Scientist: The target is a DUF5619 domain-containing protein from Pseudomonadota: MATTEAYEEPAAVACEVCLKEIPKSVAQSLEGPDYVYYFCGDVCYQRWQAAPGMQEIGLTVSGAQLDFESARKLADLAAARLAPEPMLLAWFDKLQGKESPEVHECQHKPGWLAYAESHGGDIRVEINGGEYIFIYASNR

The starting minibinder is: NEIEEAIKEVQKEAQEILKENKGLTLETIEKILKLFLRVIIKFIKRRFRYSITIDENGSVSLQN

In silico complex, binder last:
Amino acid sequence: MATTEAYEEPAAVACEVCLKEIPKSVAQSLEGPDYVYYFCGDVCYQRWQAAPGMQEIGLTVSGAQLDFESARKLADLAAARLAPEPMLLAWFDKLQGKESPEVHECQHKPGWLAYAESHGGDIRVEINGGEYIFIYASNR
Amino acid sequence: NEIEEAIKEVQKEAQEILKENKGLTLETIEKILKLFLRVIIKFIKRRFRYSITIDENGSVSLQN
Repeated sequence: MATTEAYEEPAAVACEVCLKEIPKSVAQSLEGPDYVYYFCGDVCYQRWQAAPGMQEIGLTVSGAQLDFESARKLADLAAARLAPEPMLLAWFDKLQGKESPEVHECQHKPGWLAYAESHGGDIRVEINGGEYIFIYASNR
Repeated sequence: NEIEEAIKEVQKEAQEILKENKGLTLETIEKILKLFLRVIIKFIKRRFRYSITIDENGSVSLQN
């Protein structure tokens, strides 16, 4: 008589998109090369399929005053956790009205953003609602 | 759930850091951010936007 080895999987899984815990029995699933993706429904699945071009991290710090140098240090910390040697491609300082690189762009997109996107930018760190924005390449 | 417990742990440690250093400075913000990122990195997915909030009371949160 054959016996089946039972694998106990969690009764609830986290949605890949919204992180909401859902019963595994009702989760929408998609098998990947290394593991299974779970979604709470079609809305989250469609958002996952239409993924943005960049990994985006917003950081809001209240109760302390930041300047460009301090914002850069915090952004570098976040990028370094997401990639081993991130390369800063572009930034925007809304408060000082400064940006890098200073590149002309058409009316649909700022030049620094277009530059970063065309050079492999895949990490975007926004500080305090966009007062500072930093874009990195993960160099994968 | 696992992520809620991890965030609670970070909040406790953040409050200790602020207490030991008497407030929110760049140095304490860096310490809290390093701690938070180390704990939550396995929950952050490549295709999504996340928001991290740190305030002067040691409140730390993650939203998507």

How does it sit?

Colleague: Its second helix lies against a target helix, from Ser70 to Leu82, while its strand pairs with the target's strand from Glu56 to Ser62. All structures and effects here are a model's predictions, plausible but not verified by measurement.

Scientist: Call the best design so far the template. The first mutant has replacements N1Y and I29F. Binder Asn1 touches target Glu21, and Ile29, in the second helix, meets target Val61 and Leu74. Is this a downgrade?

Colleague: Yes, a large predicted downgrade. Tyr1 finds no steady partner. Phe29 keeps both neighbours, but binder Leu24 loses target Ala64. The ring may be too bulky, though either replacement could be responsible.

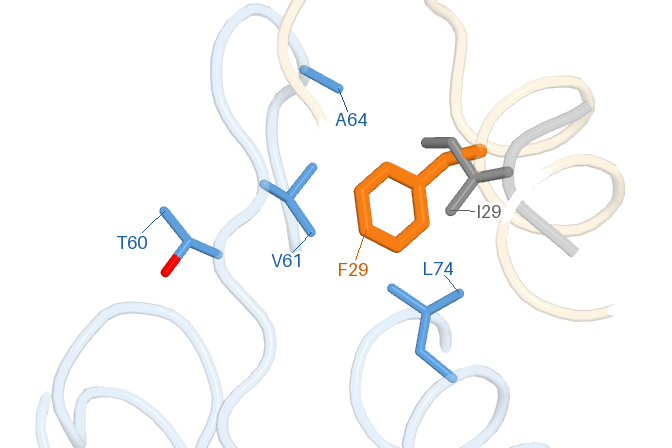
I29F near target Thr60, Val61, Ala64 and Leu74, with the old side chain gray, the new one orange and target residues blue. Only one of the repeated predictions is pictured each time, with dashes for its possible hydrogen bonds; some don't hold up in repeat predictions, and the text doesn't count them.

Scientist: Take I29Q alone, at that same contact with target Val61 and Leu74. Which way does binding move?

Colleague: Sharply downward, in the model. Gln29 keeps target Val61 and hydrogen-bonds to the Ser62 backbone, but loses Leu74. A polar amide probably suits this greasy spot poorly.

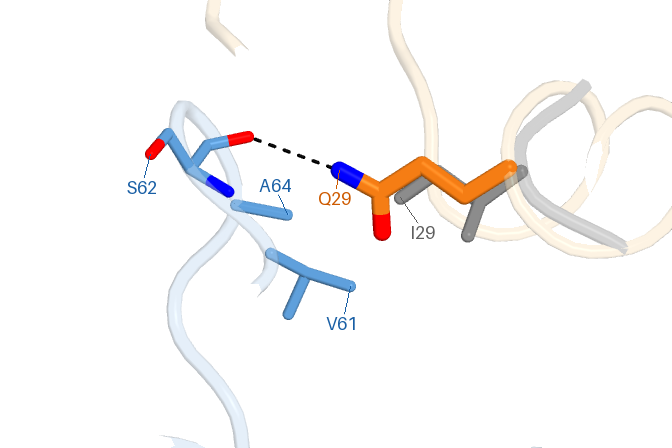
I29Q with target Val61, Ser62 and Ala64.

Scientist: Binder Leu33 rests against target Leu59, Leu74 and Leu77. Ile54, in the binder's strand, also meets Leu59 and pairs with Thr60 and Ser62. Does L33A with I54V strengthen binding?

Colleague: No, predicted binding weakens greatly. Ala33 has no steady contact, and Val54 keeps the backbone pairing but loses target Leu59. Shortening both probably leaves the hydrophobic core underfilled.

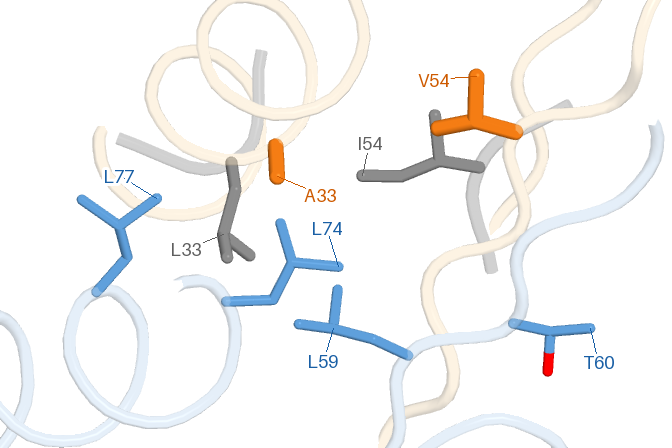
L33A and I54V with target Leu59, Thr60, Leu74 and Leu77.

Scientist: Arg47, in a binder loop, leans on target Trp48 and hydrogen-bonds to its backbone. Is R47N an improvement?

Colleague: No, it's predicted to be on par. Asn47 only grazes target Trp48, but binder Arg46 now rests there, perhaps compensating.

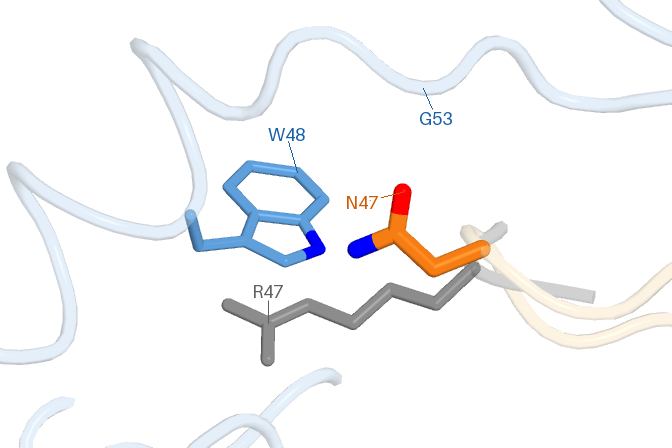
R47N with target Trp48 and Gly53.

Scientist: Binder Leu37 meets target Ala78 and Arg81, while Ile52 touches Leu59 and pairs with Gly58 and Thr60. With L37W and I52T, do we lose affinity?

Colleague: Yes, predicted affinity falls steeply. The contacts persist, and Trp37 adds target Ile57, so they don't explain it. Tryptophan may crowd the helix, or threonine may be too polar beside target Leu59.

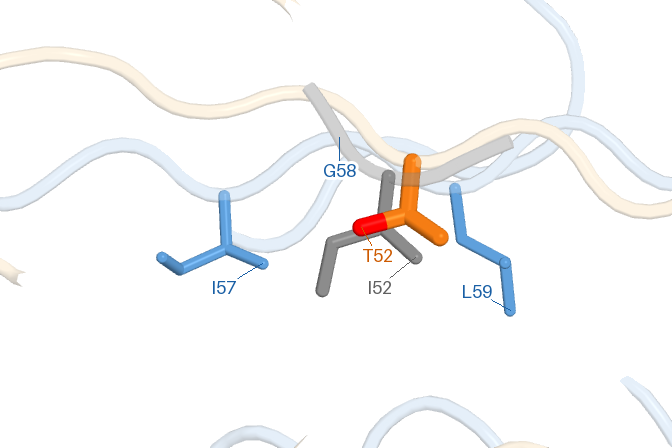
I52T with target Ile57, Gly58 and Leu59.

Scientist: Asp55, in the binder's strand, just brushes target Ser62. Should D55S count as a downgrade?

Colleague: No, a predicted upgrade, and it becomes the template. Ser55 also just brushes Ser62. Elsewhere, binder Ile40 gains target Ile57 and Lys34 meets Arg81, while some contacts lapse, including binder Lys45's salt bridge to target Glu16. Shedding a charge at the strand edge may help, but the cause is unclear.

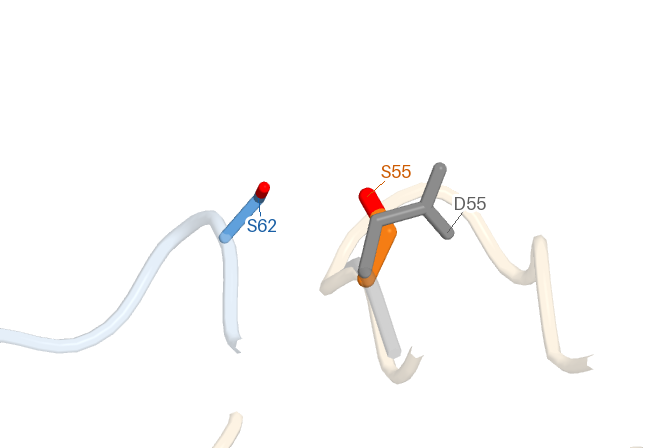
D55S beside target Ser62.

Scientist: Binder Ile44, late in the second helix, touches target Gln55, and loop residue Phe48 makes backbone hydrogen bonds to Gln55 and Glu56. Which direction do I44R and F48K take binding?

Colleague: Upward, by prediction, so both join the template. Lys48 keeps those bonds, while Arg44 reaches target Leu82 and hydrogen-bonds to its backbone. Arginine may cap the end of that helix, but the replacements' shares can't be separated.

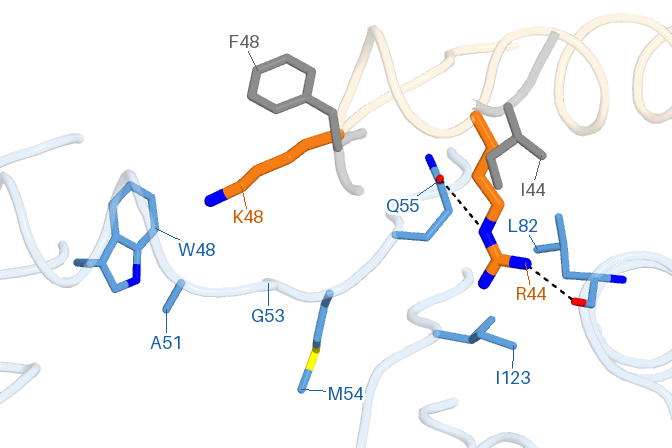
I44R and F48K near target Trp48, Gln55 and Leu82.

Scientist: Binder Leu24, in a loop, touches target Ala64, and Lys45 now has no steady partner. Do L24F and K45R bring stronger binding?

Colleague: No, modelled binding matches the template, which stays. Phe24 spreads across target Val61, Gly63 and Ala64, and Arg45 skims Glu16, Val36 and Tyr37. Extra contact at these edges apparently adds little.

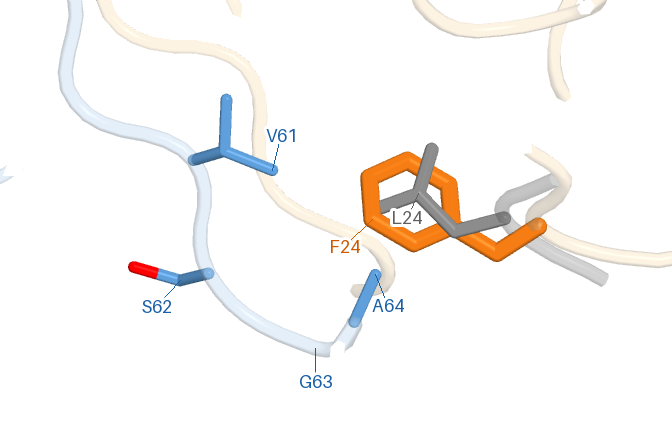
L24F with target Val61, Ser62, Gly63 and Ala64.

Scientist: Binder Lys34 lies against target Leu77 and the like-charged Arg81, which binder Ile41 also touches. Is K34D with I41Y an improvement?

Colleague: No, the prediction is level. Asp34 forms a salt bridge with target Arg81, and Tyr41 meets Leu82, but binder Arg44 loses its hold on Leu82. The gains and losses may cancel.

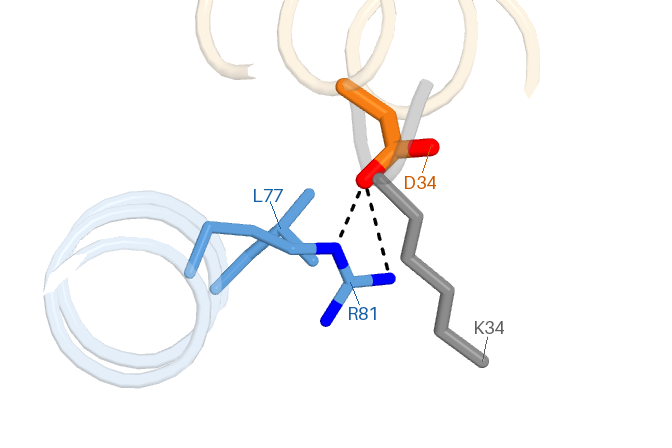
K34D with target Leu77 and Arg81.

Scientist: Binder Ile54 touches target Leu59 and pairs with Thr60 and Ser62. Binder Glu56 also pairs with Ser62 and touches Gly63. Do I54P and E56I cost affinity?

Colleague: Yes, expected affinity drops heavily, and the model cannot place the binder reliably. Proline lacks the backbone NH used in strand pairing, making it the likelier cause, though it isn't isolated.

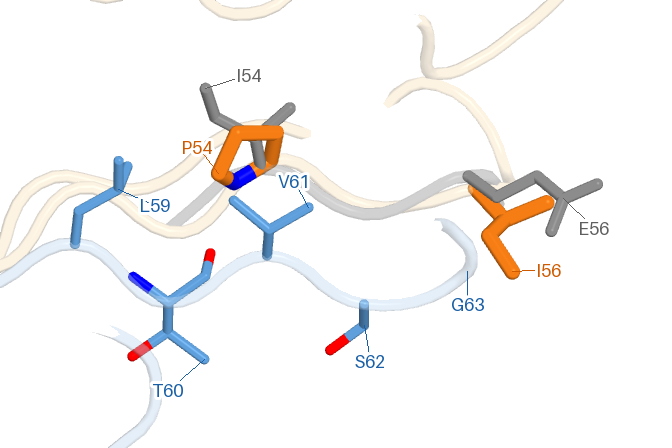
I54P and E56I laid onto the earlier pose, along target Leu59 to Gly63.

Scientist: Val10, in the binder's first helix, has no steady target contact, and Arg44 holds target Leu82. Is V10A with R44K a downgrade?

Colleague: No, essentially a lateral move in the model. Neither new residue makes steady contact, which suggests that Arg44's hydrogen bond is dispensable.

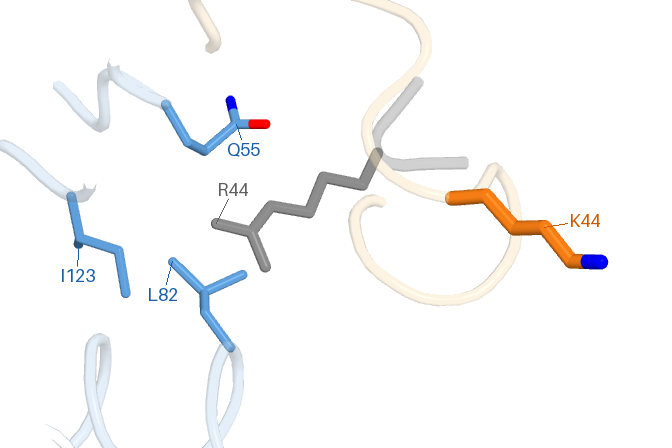
R44K near target Gln55, Leu82 and Ile123.

Scientist: Binder Lys45 remains unpartnered. Tyr50, in the strand, touches target Ile57 and pairs with Glu56 and Gly58. Where do K45R and Y50W move binding?

Colleague: Upward: predicted binding improves, and this mutant becomes the template. Arg45 has no steady contact, and Trp50 keeps the pairing but loses target Ile57. Binder Glu30 gains a salt bridge to target Lys73, while Arg49 loses one to Glu126. These contacts don't readily explain the gain, and neither replacement can take sole credit.

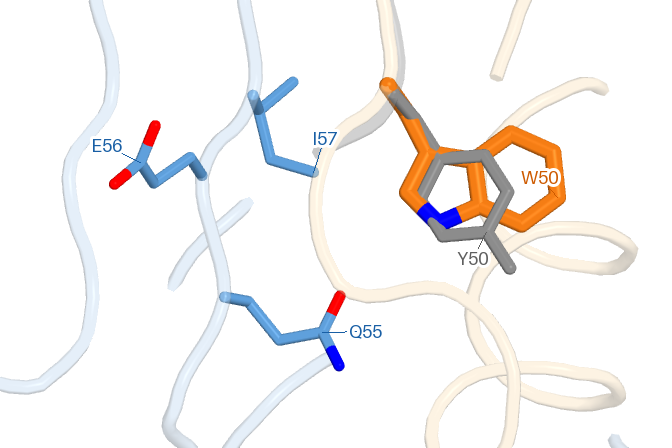
Y50W with target Gln55, Glu56 and Ile57.

Scientist: Binder Leu33 now meets target Leu74 and Leu77. Does L33I bind more strongly?

Colleague: No, it's predicted to match the template. Ile33 keeps both and reaches target Leu59, which binder Ile54 gives up. A similarly sized hydrophobe seems to fill the space equally well.

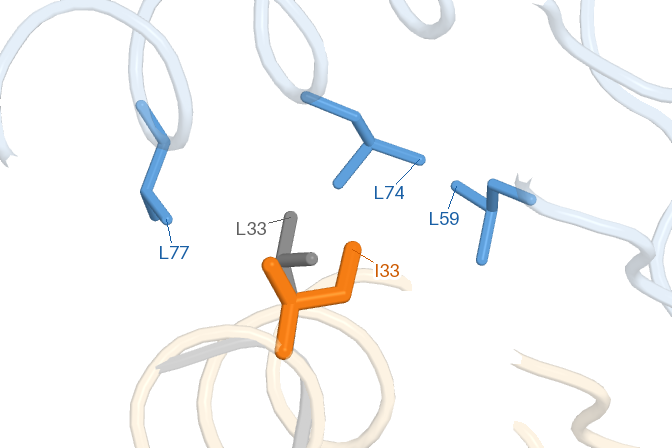
L33I with target Leu59, Leu74 and Leu77.

Scientist: Leu26, early in the binder's second helix, touches target Ser70 and Leu74, while Lys42 grazes Leu19. Is L26F with K42S an improvement?

Colleague: No, computed binding is on par. Phe26 adds target Lys73, but binder Glu30 loses its salt bridge there, possibly an even trade. Ser42 only brushes target Glu16.

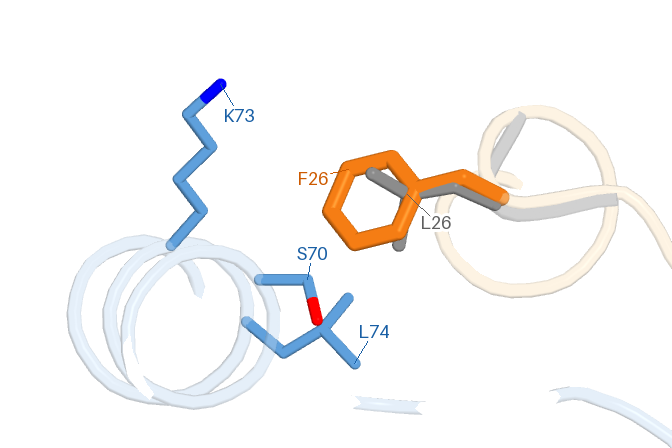
L26F with target Ser70, Lys73 and Leu74.

Scientist: In the template, binder Glu30 has that salt bridge and touches target Leu77. If we make E30L, do we lose affinity?

Colleague: No, predicted affinity is kept. Leu30 lies against target Leu74 and Leu77, so hydrophobic contact may make up for the lost charge pair.

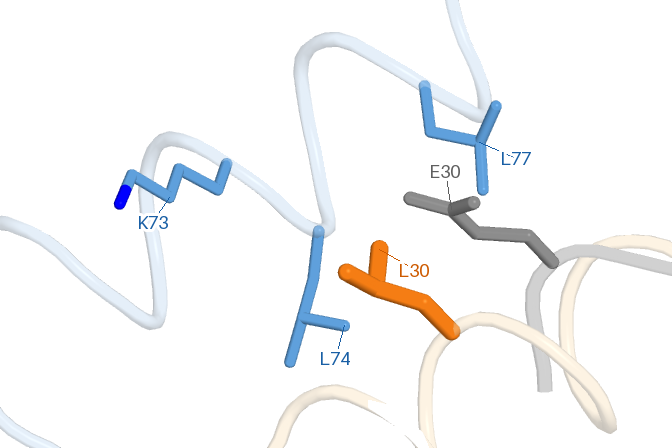
E30L with target Lys73, Leu74 and Leu77.

Scientist: Binder Glu56, just past the strand, pairs with target Ser62 and touches Gly63. Is E56R a downgrade?

Colleague: No, a lateral move by prediction. Arg56 keeps both contacts despite the reversed charge, probably because the hydrogen bonding uses its backbone.

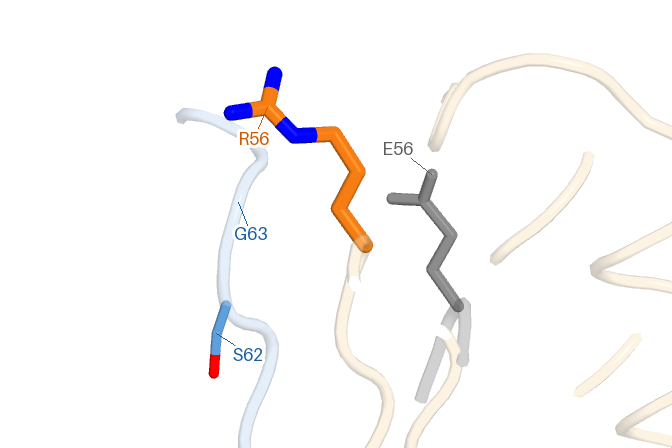
E56R with target Ser62 and Gly63.

Scientist: Take K34D and I41Y on the current template, where binder Lys34 still meets target Leu77 and Arg81, and Ile41 meets Arg81. Which way does binding go?

Colleague: Neither way, in the model. Again Asp34 pairs with target Arg81 and Tyr41 meets Leu82, while binder Arg44 loses its hydrogen bond to Leu82. The same trade seems to apply.

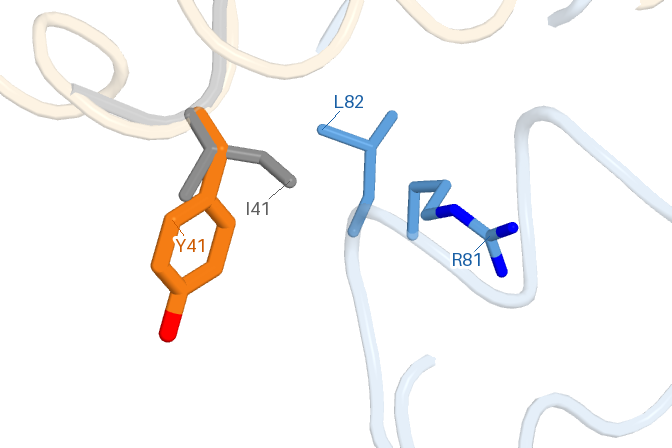
I41Y with target Arg81 and Leu82.

Scientist: Which design comes out best?

Colleague: The one carrying D55S, I44R, F48K, K45R and Y50W. It has a confidently modelled interface and is predicted to bind far better than the start.

Its sequence is: NEIEEAIKEVQKEAQEILKENKGLTLETIEKILKLFLRVIIKFRRRRKRWSITISENGSVSLQN

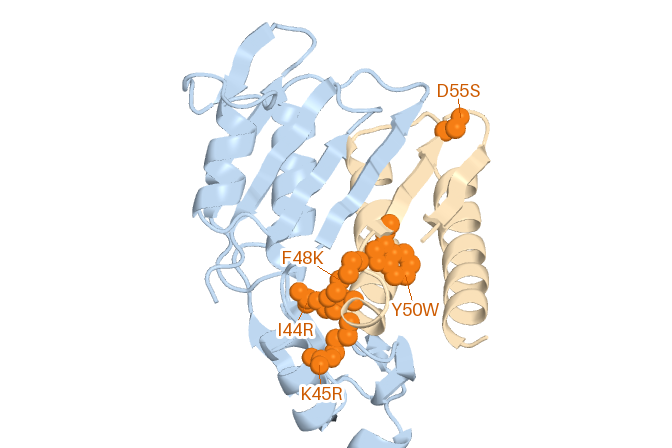
The final complex, with the target pale blue, the binder pale orange and side chains that differ from the start as orange spheres.

Scientist: So what does this target want from a binder?

Colleague: The predictions favor medium-sized hydrophobic side chains against target Leu59, Val61, Leu74, Leu77 and Ala78: isoleucine at binder position 29, leucine or isoleucine at 33, and leucine at 37. They also favor unbroken backbone pairing through binder positions 48, 50, 52, 54 and 56, with isoleucines at 52 and 54 covering target Leu59.

The predicted gains come from around that core: serine at binder position 55, Arg44 together with Lys48, and Arg45 together with Trp50. Binder positions 30, 47 and 56 tolerate quite different side chains, and no individual salt bridge looks essential.

Avoid glutamine at binder position 29. Be wary too of aromatic rings at 29 or 37, smaller or polar residues in the core, and proline in the strand, although those warnings rest on paired replacements.